The target was a bacterial DUF2283 domain-containing protein, modelled with this sequence: MKLNYYKDTDSLYIDLSSKPSADTREISEGIALDYDADGNIAGIDIDNASRKIDLREIILSKIPAEFETLTA

The starting binder was an antibody Fv: VH: QVQLKESGPGLVAPSQSLSITCTVSGFSLTIKRINWVRQPPGKGLEWLGMITSLGRTAYNSALKSRLSISKDNSKSQVFLKMNSLHTDDTARYYCARVEGIFADYWGQGTTLTVSS VL: DIQMTQSPASLSASVGETVTITCRASGNIDDDLAWYQQKQGKSPQLLVYYASNLADGVPSRFSGSGSGTQYSLKINSLQPEDFGSYYCQHVYDAHQTFGGGTKLEIK

The two are predicted to dock like this:
């Protein structure tokens, strides 16, 4: 899972899969889901993201993944 | 089927303004971002700017004072405007769709010549 | 803005050879890198995204690699249709600059 936040446009892309997107559905204004060919979620595209979610704190609890942290 | 097509004036005099229209089909501008890129004759690609699904923009820092990107979702059109044209603005101008964070489909481009 | 330094600027190679094109970013771009192919007179086409993933329909003789600030595009067993120009682009932030390009000529 990779989060790409573009400060200049306040846009967030959450990449959930290495598979390419095959279909995209708008869930609400400025929020779209990308699906792969198997119908699994490949990504989440959030425009005006700072007005929709709190990006100042991310808490990961009981995630069964190896973590790599990159700081600004 | 995803398509992008640029259209513009072809030839413009220096100091005038440019307007290029990118017409898209096969997807909605409400869910995809659009990049603008130009290529001077015999030279490389230069990123100009982008517009998001909700209309936010970012521009090439060197060109920002002369550029404006806007769109009309109902017409499936994105507009590139550039003021105070120079002969150095002679280039082929492309629009491209962003899928995720990468540009996957490009228009064929339209040539602008800035000459007196 | 992050600058992309691409090398070589031009390259001449024979069919069947293996070639490598490199891009260096002026700061970490965390694999947010694309490679494009542009045949003469045509629009750019996406070859590689996220530094190493091949776009749909791209032959397996193309491969991308690298991390951090150093990235490479490799073309194994060069074919006549591979001539043209190649560009890297970072998409790490909203200012998505390109490398200067590599012109590949096949002899």
């Amino acid at each position: 899972m990779k989060l790409n936040y573009y400060k200049d446009t306040d846009s967030l892309y959450i990449d959930l899969s290495s598979k390419p997107s095959a279909d995209t559905r708008e869930i609400s204004e400025g929020i779209a889901l990308d699906y792969d060919a198997d119908g699994n979620i490949a990504g989440i595209d959030i425009d005006n993201a700072s007005r929709k979610i709190d990006l100042r704190e991310i808490i990961l609890s009981k995630i069964p993944a190896e973590f790599e942290t990159l700081t600004a | 089927q995803v398509q992008l097509k640029e259209s513009g004036p072809g030839l413009v005099a220096p100091s005038q303004s440019l307007s290029i229209t990118c017409t898209v089909s096969g997807f909605s501008l409400t869910i995809k971002r659009i990049n603008w890129v130009r290529q001077p004759p015999g030279k490389g690609l230069e990123w100009l700017g982008m517009i998001t699904s909700l209309g936010r923009t970012a521009y090439n820092s060197a060109l920002k004072s002369r550029l404006s990107i806007s769109k009309d979702n109902s017409k499936s059109q994105v507009f590139l405007k550039m003021n105070s044209l120079h002969t150095d603005d002679t280039a082929r101008y492309y629009c491209a769709r962003v899928e995720g964070i990468f540009a996957d489909y490009w228009g064929q481009g339209t040539t602008l010549t800035v000459s007196s | 803005d992050i600058q992309m330094t691409q090398s070589p600027a031009s390259l001449s190679a024979s069919v069947g050879e293996t070639v490598t094109i490199t891009c260096r970013a002026s700061g970490n771009i965390d694999d947010d890198l694309a490679w494009y192919q542009q045949k003469q007179g045509k629009s750019p086409q996406l070859l590689v995204y996220y530094a190493s993933n091949l776009a749909d329909g791209v032959p397996s003789r193309f491969s991308g690699s690298g991390s951090g600030t150093q990235y490479s595009l490799k073309i194994n067993s060069l074919q006549p249709e591979d001539f043209g120009s190649y560009y890297c682009q970072h998409v790490y932030d909203a200012h998505q600059t390109f490398g200067g390009g590599t012109k590949l000529e096949i002899k």

Binder residues are marked HC (heavy chain) or LC (light chain) and numbered sequentially along each chain; unmarked residues are the target's. All structures were computed, and each effect on binding was judged from how a predictive model scored the interface, not measured.

The site lay largely on strands and loops rich in acidic residues. CDR-H1 met E26, D34 and D45, while CDR-H2 lay against D47 and its neighbours. CDR-H3 reached S21, Y6 and Y13, and the light chain bordered K2, N4, Y6 and D15.

The first variant combined HC T52→K, HC L54→Y and LC N28→Y, and was far inferior by the score to the starting design. HC T52 had hydrogen-bonded to D47, and HC L54 had nestled among E29, G30, D47 and N48, whereas LC N28 only grazed L70. Larger side chains may have crowded CDR-H2, but no reliable complex was predicted.

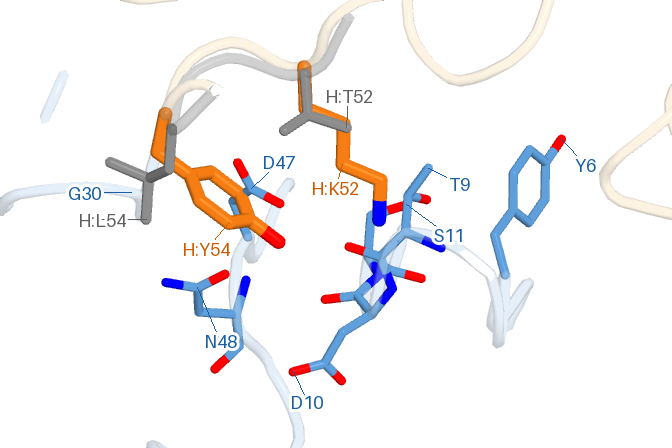
HC T52→K and HC L54→Y overlaid on the parent's pose near T9, D47 and N48, with old side chains gray, new ones orange and target residues blue. These views use one predicted model apiece and draw its polar contacts as dashes; the text counts only contacts that most of the models share.

HC T52→S, HC G55→A and HC G100→N together also scored far below the parent. Serine lacks the threonine methyl that may have supported packing on T9, and both glycine replacements restrict the backbone. The pose was too uncertain to separate these possibilities.

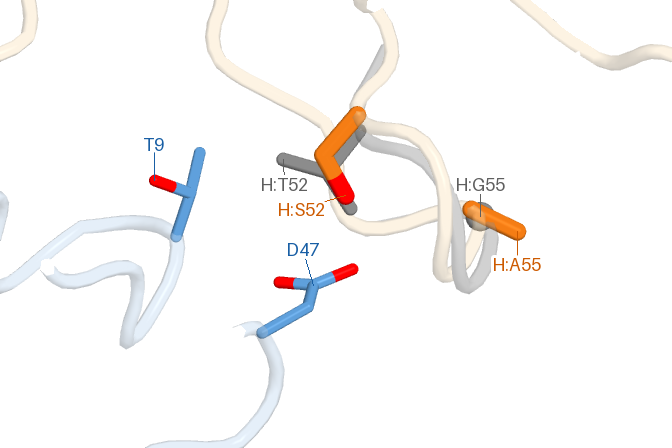
HC T52→S and HC G55→A overlaid on the parent's pose near T9 and D47.

Pairing HC I31→T with HC E99→R gave a variant superior by the score, which became the parent. Threonine kept the isoleucine's packing on T24, E26 and A32. In CDR-H3, arginine still lay against S21, and although the glutamate's hydrogen bond there was lost, so was a negative charge close to D34. Relief of that repulsion plausibly helped, though neither change was tested alone.

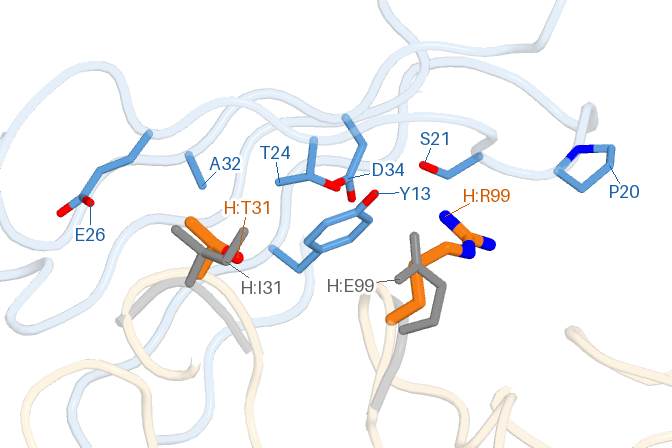
HC I31→T and HC E99→R with S21, T24, E26, A32 and D34.

With HC R99→K, HC G100→S and LC D32→P, the score was far inferior. Proline could not reproduce the salt bridge to K2 or the hydrogen bond to N4 made by LC D32. That was one likely cost, but CDR-H3 had changed too, and no dependable pose emerged.

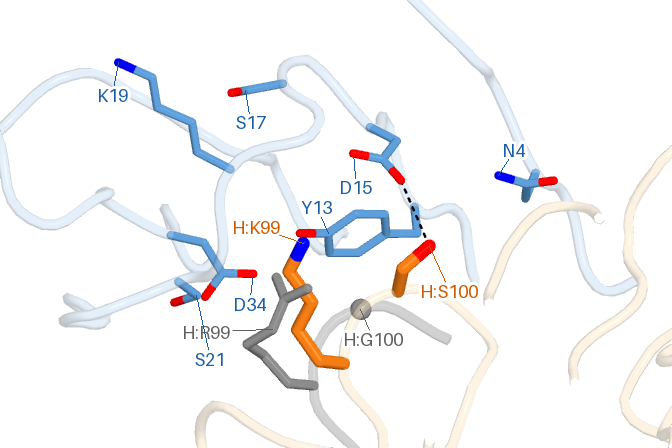
HC R99→K and HC G100→S near Y13, S21 and D34.

The variant carrying HC G100→R and LC Y49→R was inferior to the parent. Where glycine had made little contact, arginine formed a salt bridge with D15 and hydrogen bonds to Y13, S21 and nearby backbone. However, HC K32 lost its bridge to D34, HC I101 left Y6, and the new LC R49 found no stable partner. The added bonds may have come at the expense of the existing fit.

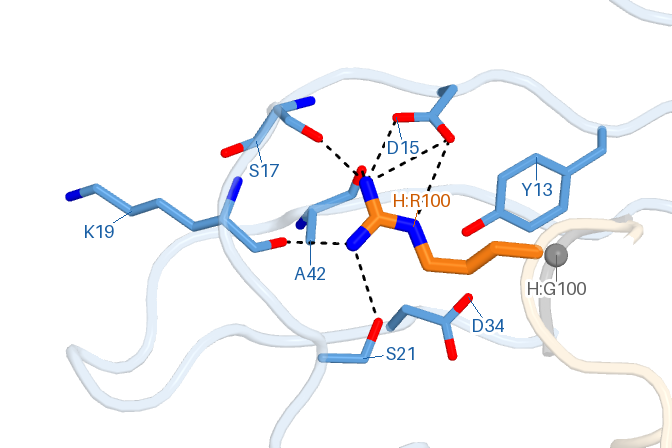
HC G100→R with Y13, D15, S17, S21 and A42.

HC L54→Y, this time with LC N53→Q, was likewise inferior by the score. Tyrosine retained most of the leucine's contacts but lost G30, suggesting that a ring fitted this spot less closely. The glutamine gave up a marginal contact with S18.

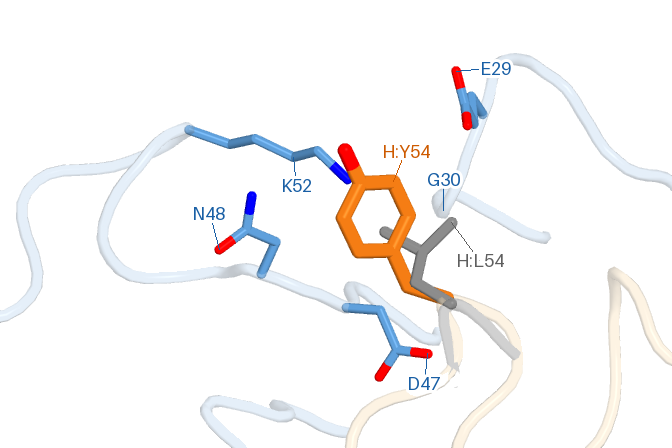
HC L54→Y with E29, G30, D47 and N48.

Combining HC L54→F with LC D30→L produced a far inferior score and no trustworthy pose. A ring again replaced the CDR-H2 leucine, while CDR-L1 lost an acidic side chain near K2. Either could have been responsible.

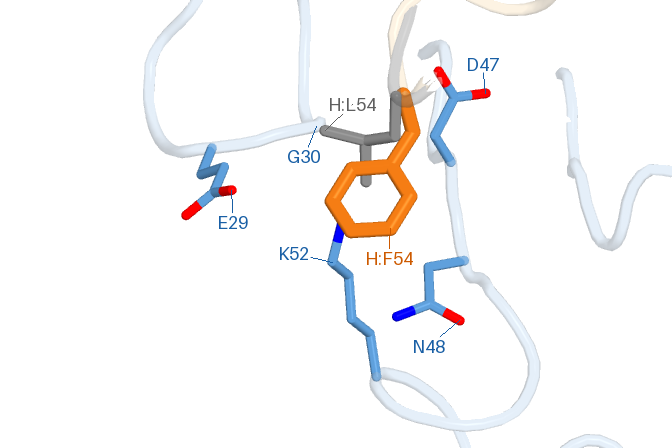
HC L54→F near E29, G30, D47 and N48.

HC T30→V with HC S53→E scored as inferior. Valine could only pack against E26, where threonine had hydrogen-bonded. Glutamate lost the serine's side-chain bond to D47 and put a negative charge beside both D45 and D47, so both changes seemed ill suited to this acidic surface.

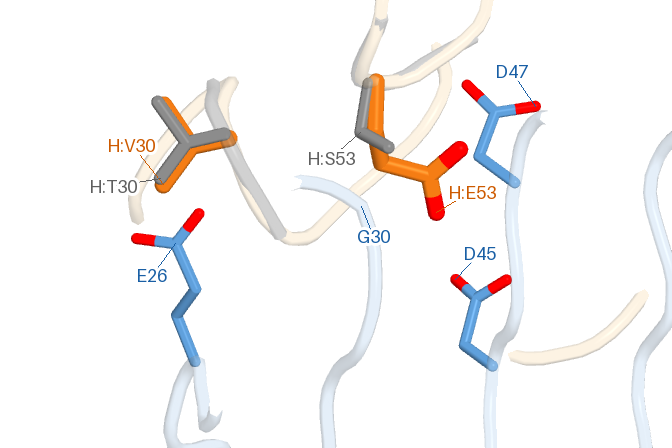
HC T30→V and HC S53→E with E26, D45 and D47.

The variant with LC N53→R and LC D93→H was superior by the score and was carried forward. The CDR-L2 asparagine had only brushed S18; arginine packed against it, formed a salt bridge with D15 and hydrogen-bonded to the S17 backbone, although LC Y50 lost its own bond to D15. Histidine, like the aspartate before it, scarcely reached Y6. The contacts thus pointed to the arginine, without isolating its effect.

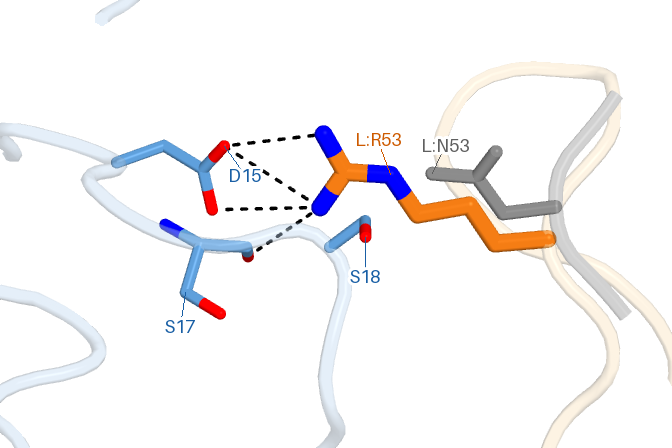
LC N53→R with D15, S17 and S18.

On its own, LC Y49→K was inferior to the new parent. This framework tyrosine had lightly touched S18 and P20, whereas lysine made no lasting contact. As with the earlier arginine here, a positive charge found no partner, although the mixed gains and losses elsewhere left the cause unclear.

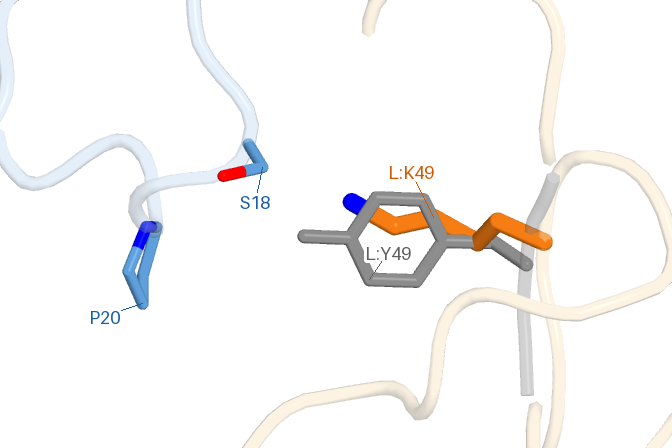
LC Y49→K near S18 and P20.

The single change LC Y92→I was far inferior by the score. The tyrosine had only skimmed N4 and Y6, but with isoleucine those contacts vanished and the adjacent LC V91 lost its backbone hydrogen bond to Y6. The ring may therefore have helped to hold CDR-L3 in position.

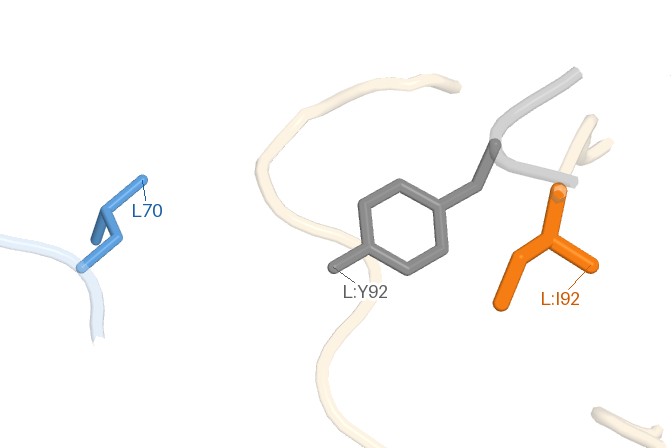
LC Y92→I with target L70.

HC S53→L alone proved superior by the score and gave the next parent. By then the serine bonded to D47 only through its backbone. Leucine kept that bond and added packing on G30, D45 and D47. It apparently filled available space without the repulsive charge that glutamate had brought.

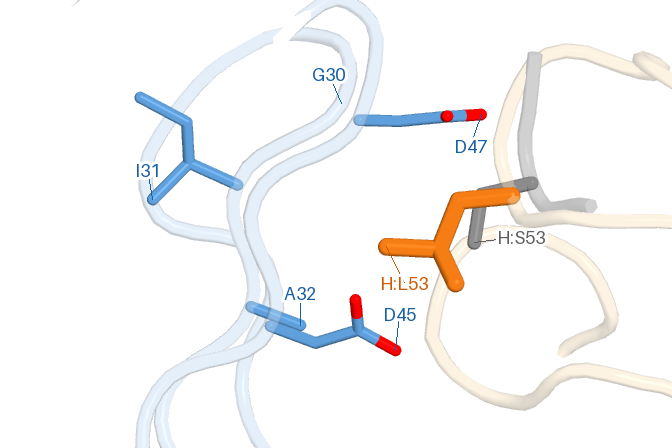
HC S53→L with G30, D45 and D47.

HC L54→P together with LC Y92→N gave a far inferior variant that could not be placed reliably on the target. Proline has no backbone NH to donate and a much shorter reach than leucine, which may have disturbed the contact with D47. The CDR-L3 tyrosine, already shown to be sensitive, was also gone.

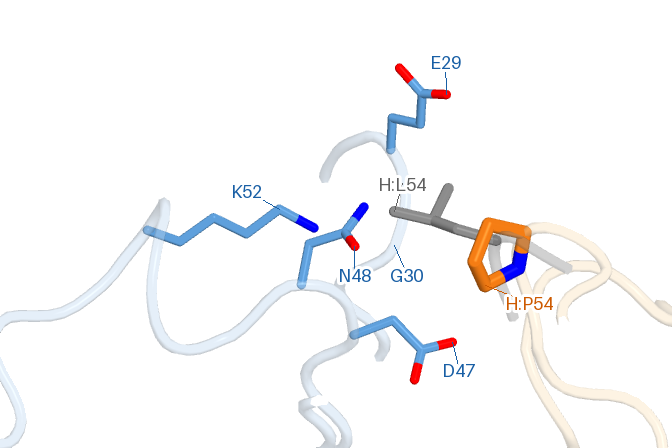
HC L54→P near E29, G30, D47 and N48.

A variant bearing HC R56→A, HC R99→Q and LC H93→T was superior by the score and replaced the parent. Alanine still packed on T9, giving up a hydrogen bond to N48 but removing a positive charge near R51. Glutamine stayed against S21 and exchanged a bond to its backbone for one to D34, while threonine remained peripheral to Y6. Less repulsion and the new bond could both have contributed.

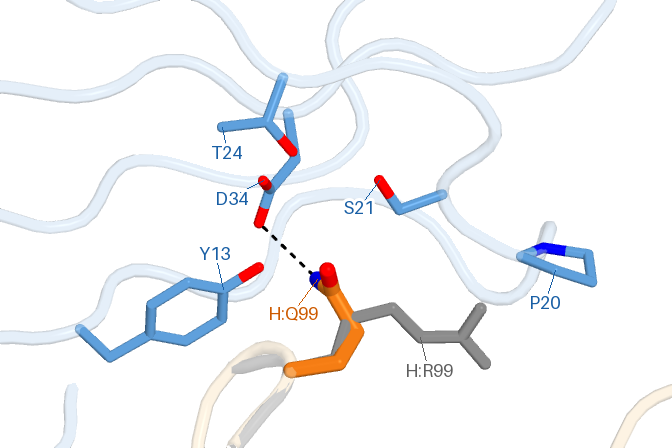
HC R99→Q with S21, T24 and D34.

HC G55→A with HC I101→F was inferior by the score. Phenylalanine packed on N4, Y6 and Y13 just as isoleucine had, and alanine lost only a faint contact with D47. The contacts did not readily explain the decline.

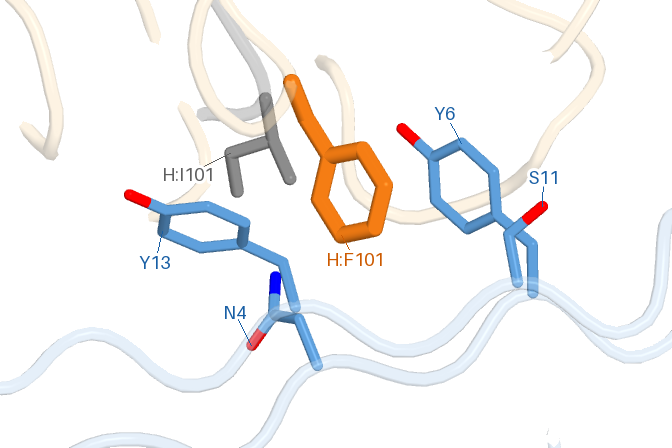
HC I101→F with N4, Y6 and Y13.

HC G100→W, made alone, also scored as inferior. Tryptophan packed on Y13, which glycine had hardly reached, but HC I101 lost contact with Y6, as it had with arginine at this position. Glycine may have given the loop the room or flexibility to seat its neighbour.

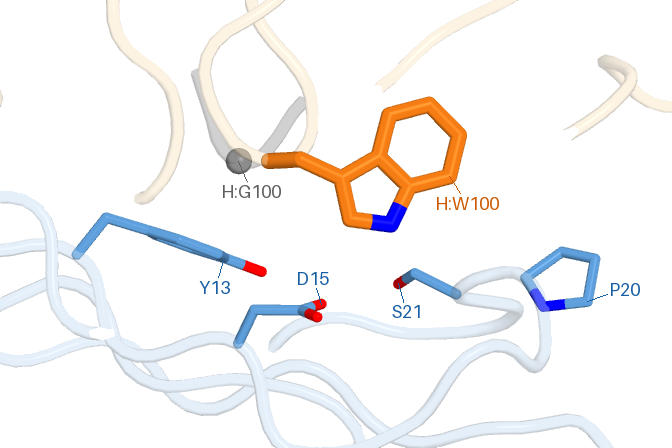
HC G100→W with Y13, D15, P20 and S21.

The best design therefore carried HC I31→T, HC S53→L, HC R56→A, HC E99→Q, LC N53→R and LC D93→T. It was far superior to the start by the score, and its interface was predicted with confidence.

Its sequence was: VH: QVQLKESGPGLVAPSQSLSITCTVSGFSLTTKRINWVRQPPGKGLEWLGMITLLGATAYNSALKSRLSISKDNSKSQVFLKMNSLHTDDTARYYCARVQGIFADYWGQGTTLTVSS VL: DIQMTQSPASLSASVGETVTITCRASGNIDDDLAWYQQKQGKSPQLLVYYASRLADGVPSRFSGSGSGTQYSLKINSLQPEDFGSYYCQHVYTAHQTFGGGTKLEIK

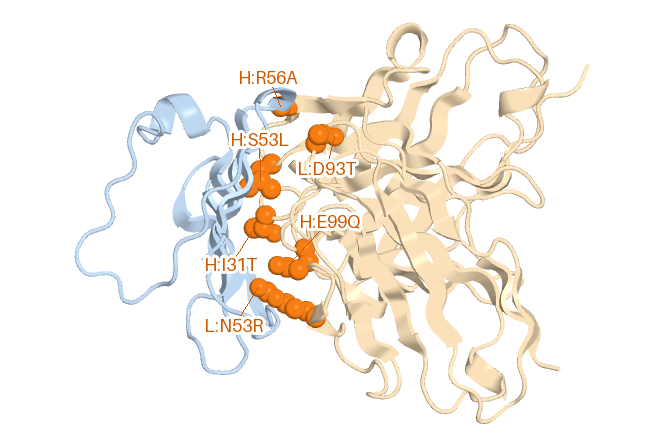
The final complex, with the target pale blue, the binder pale orange and side chains differing from the start as orange spheres.

Overall, the predictions favored specific partners for the target's charges: HC T30 hydrogen-bonding to E26, HC K32 and HC R33 bridging to D34 and D45, LC R53 bridging to D15, and acidic LC D30 and LC D32 facing K2. Around D47 they favored a hydrogen-bonding HC T52 followed by leucines at HC 53 and HC 54. The best design also had a small residue at HC 56, a neutral hydrogen-bond donor at HC 99 and isoleucine at HC 101 against N4, Y6 and Y13. Several of these preferences rested on combined changes or on contacts never varied.

The predictions argued against acidic side chains near D34, D45 or D47, rings or proline at HC 54, and positive charge at LC 49. They favored retaining glycine at HC 100 and tyrosine at LC 92, both of which tolerated replacement poorly despite making little direct contact.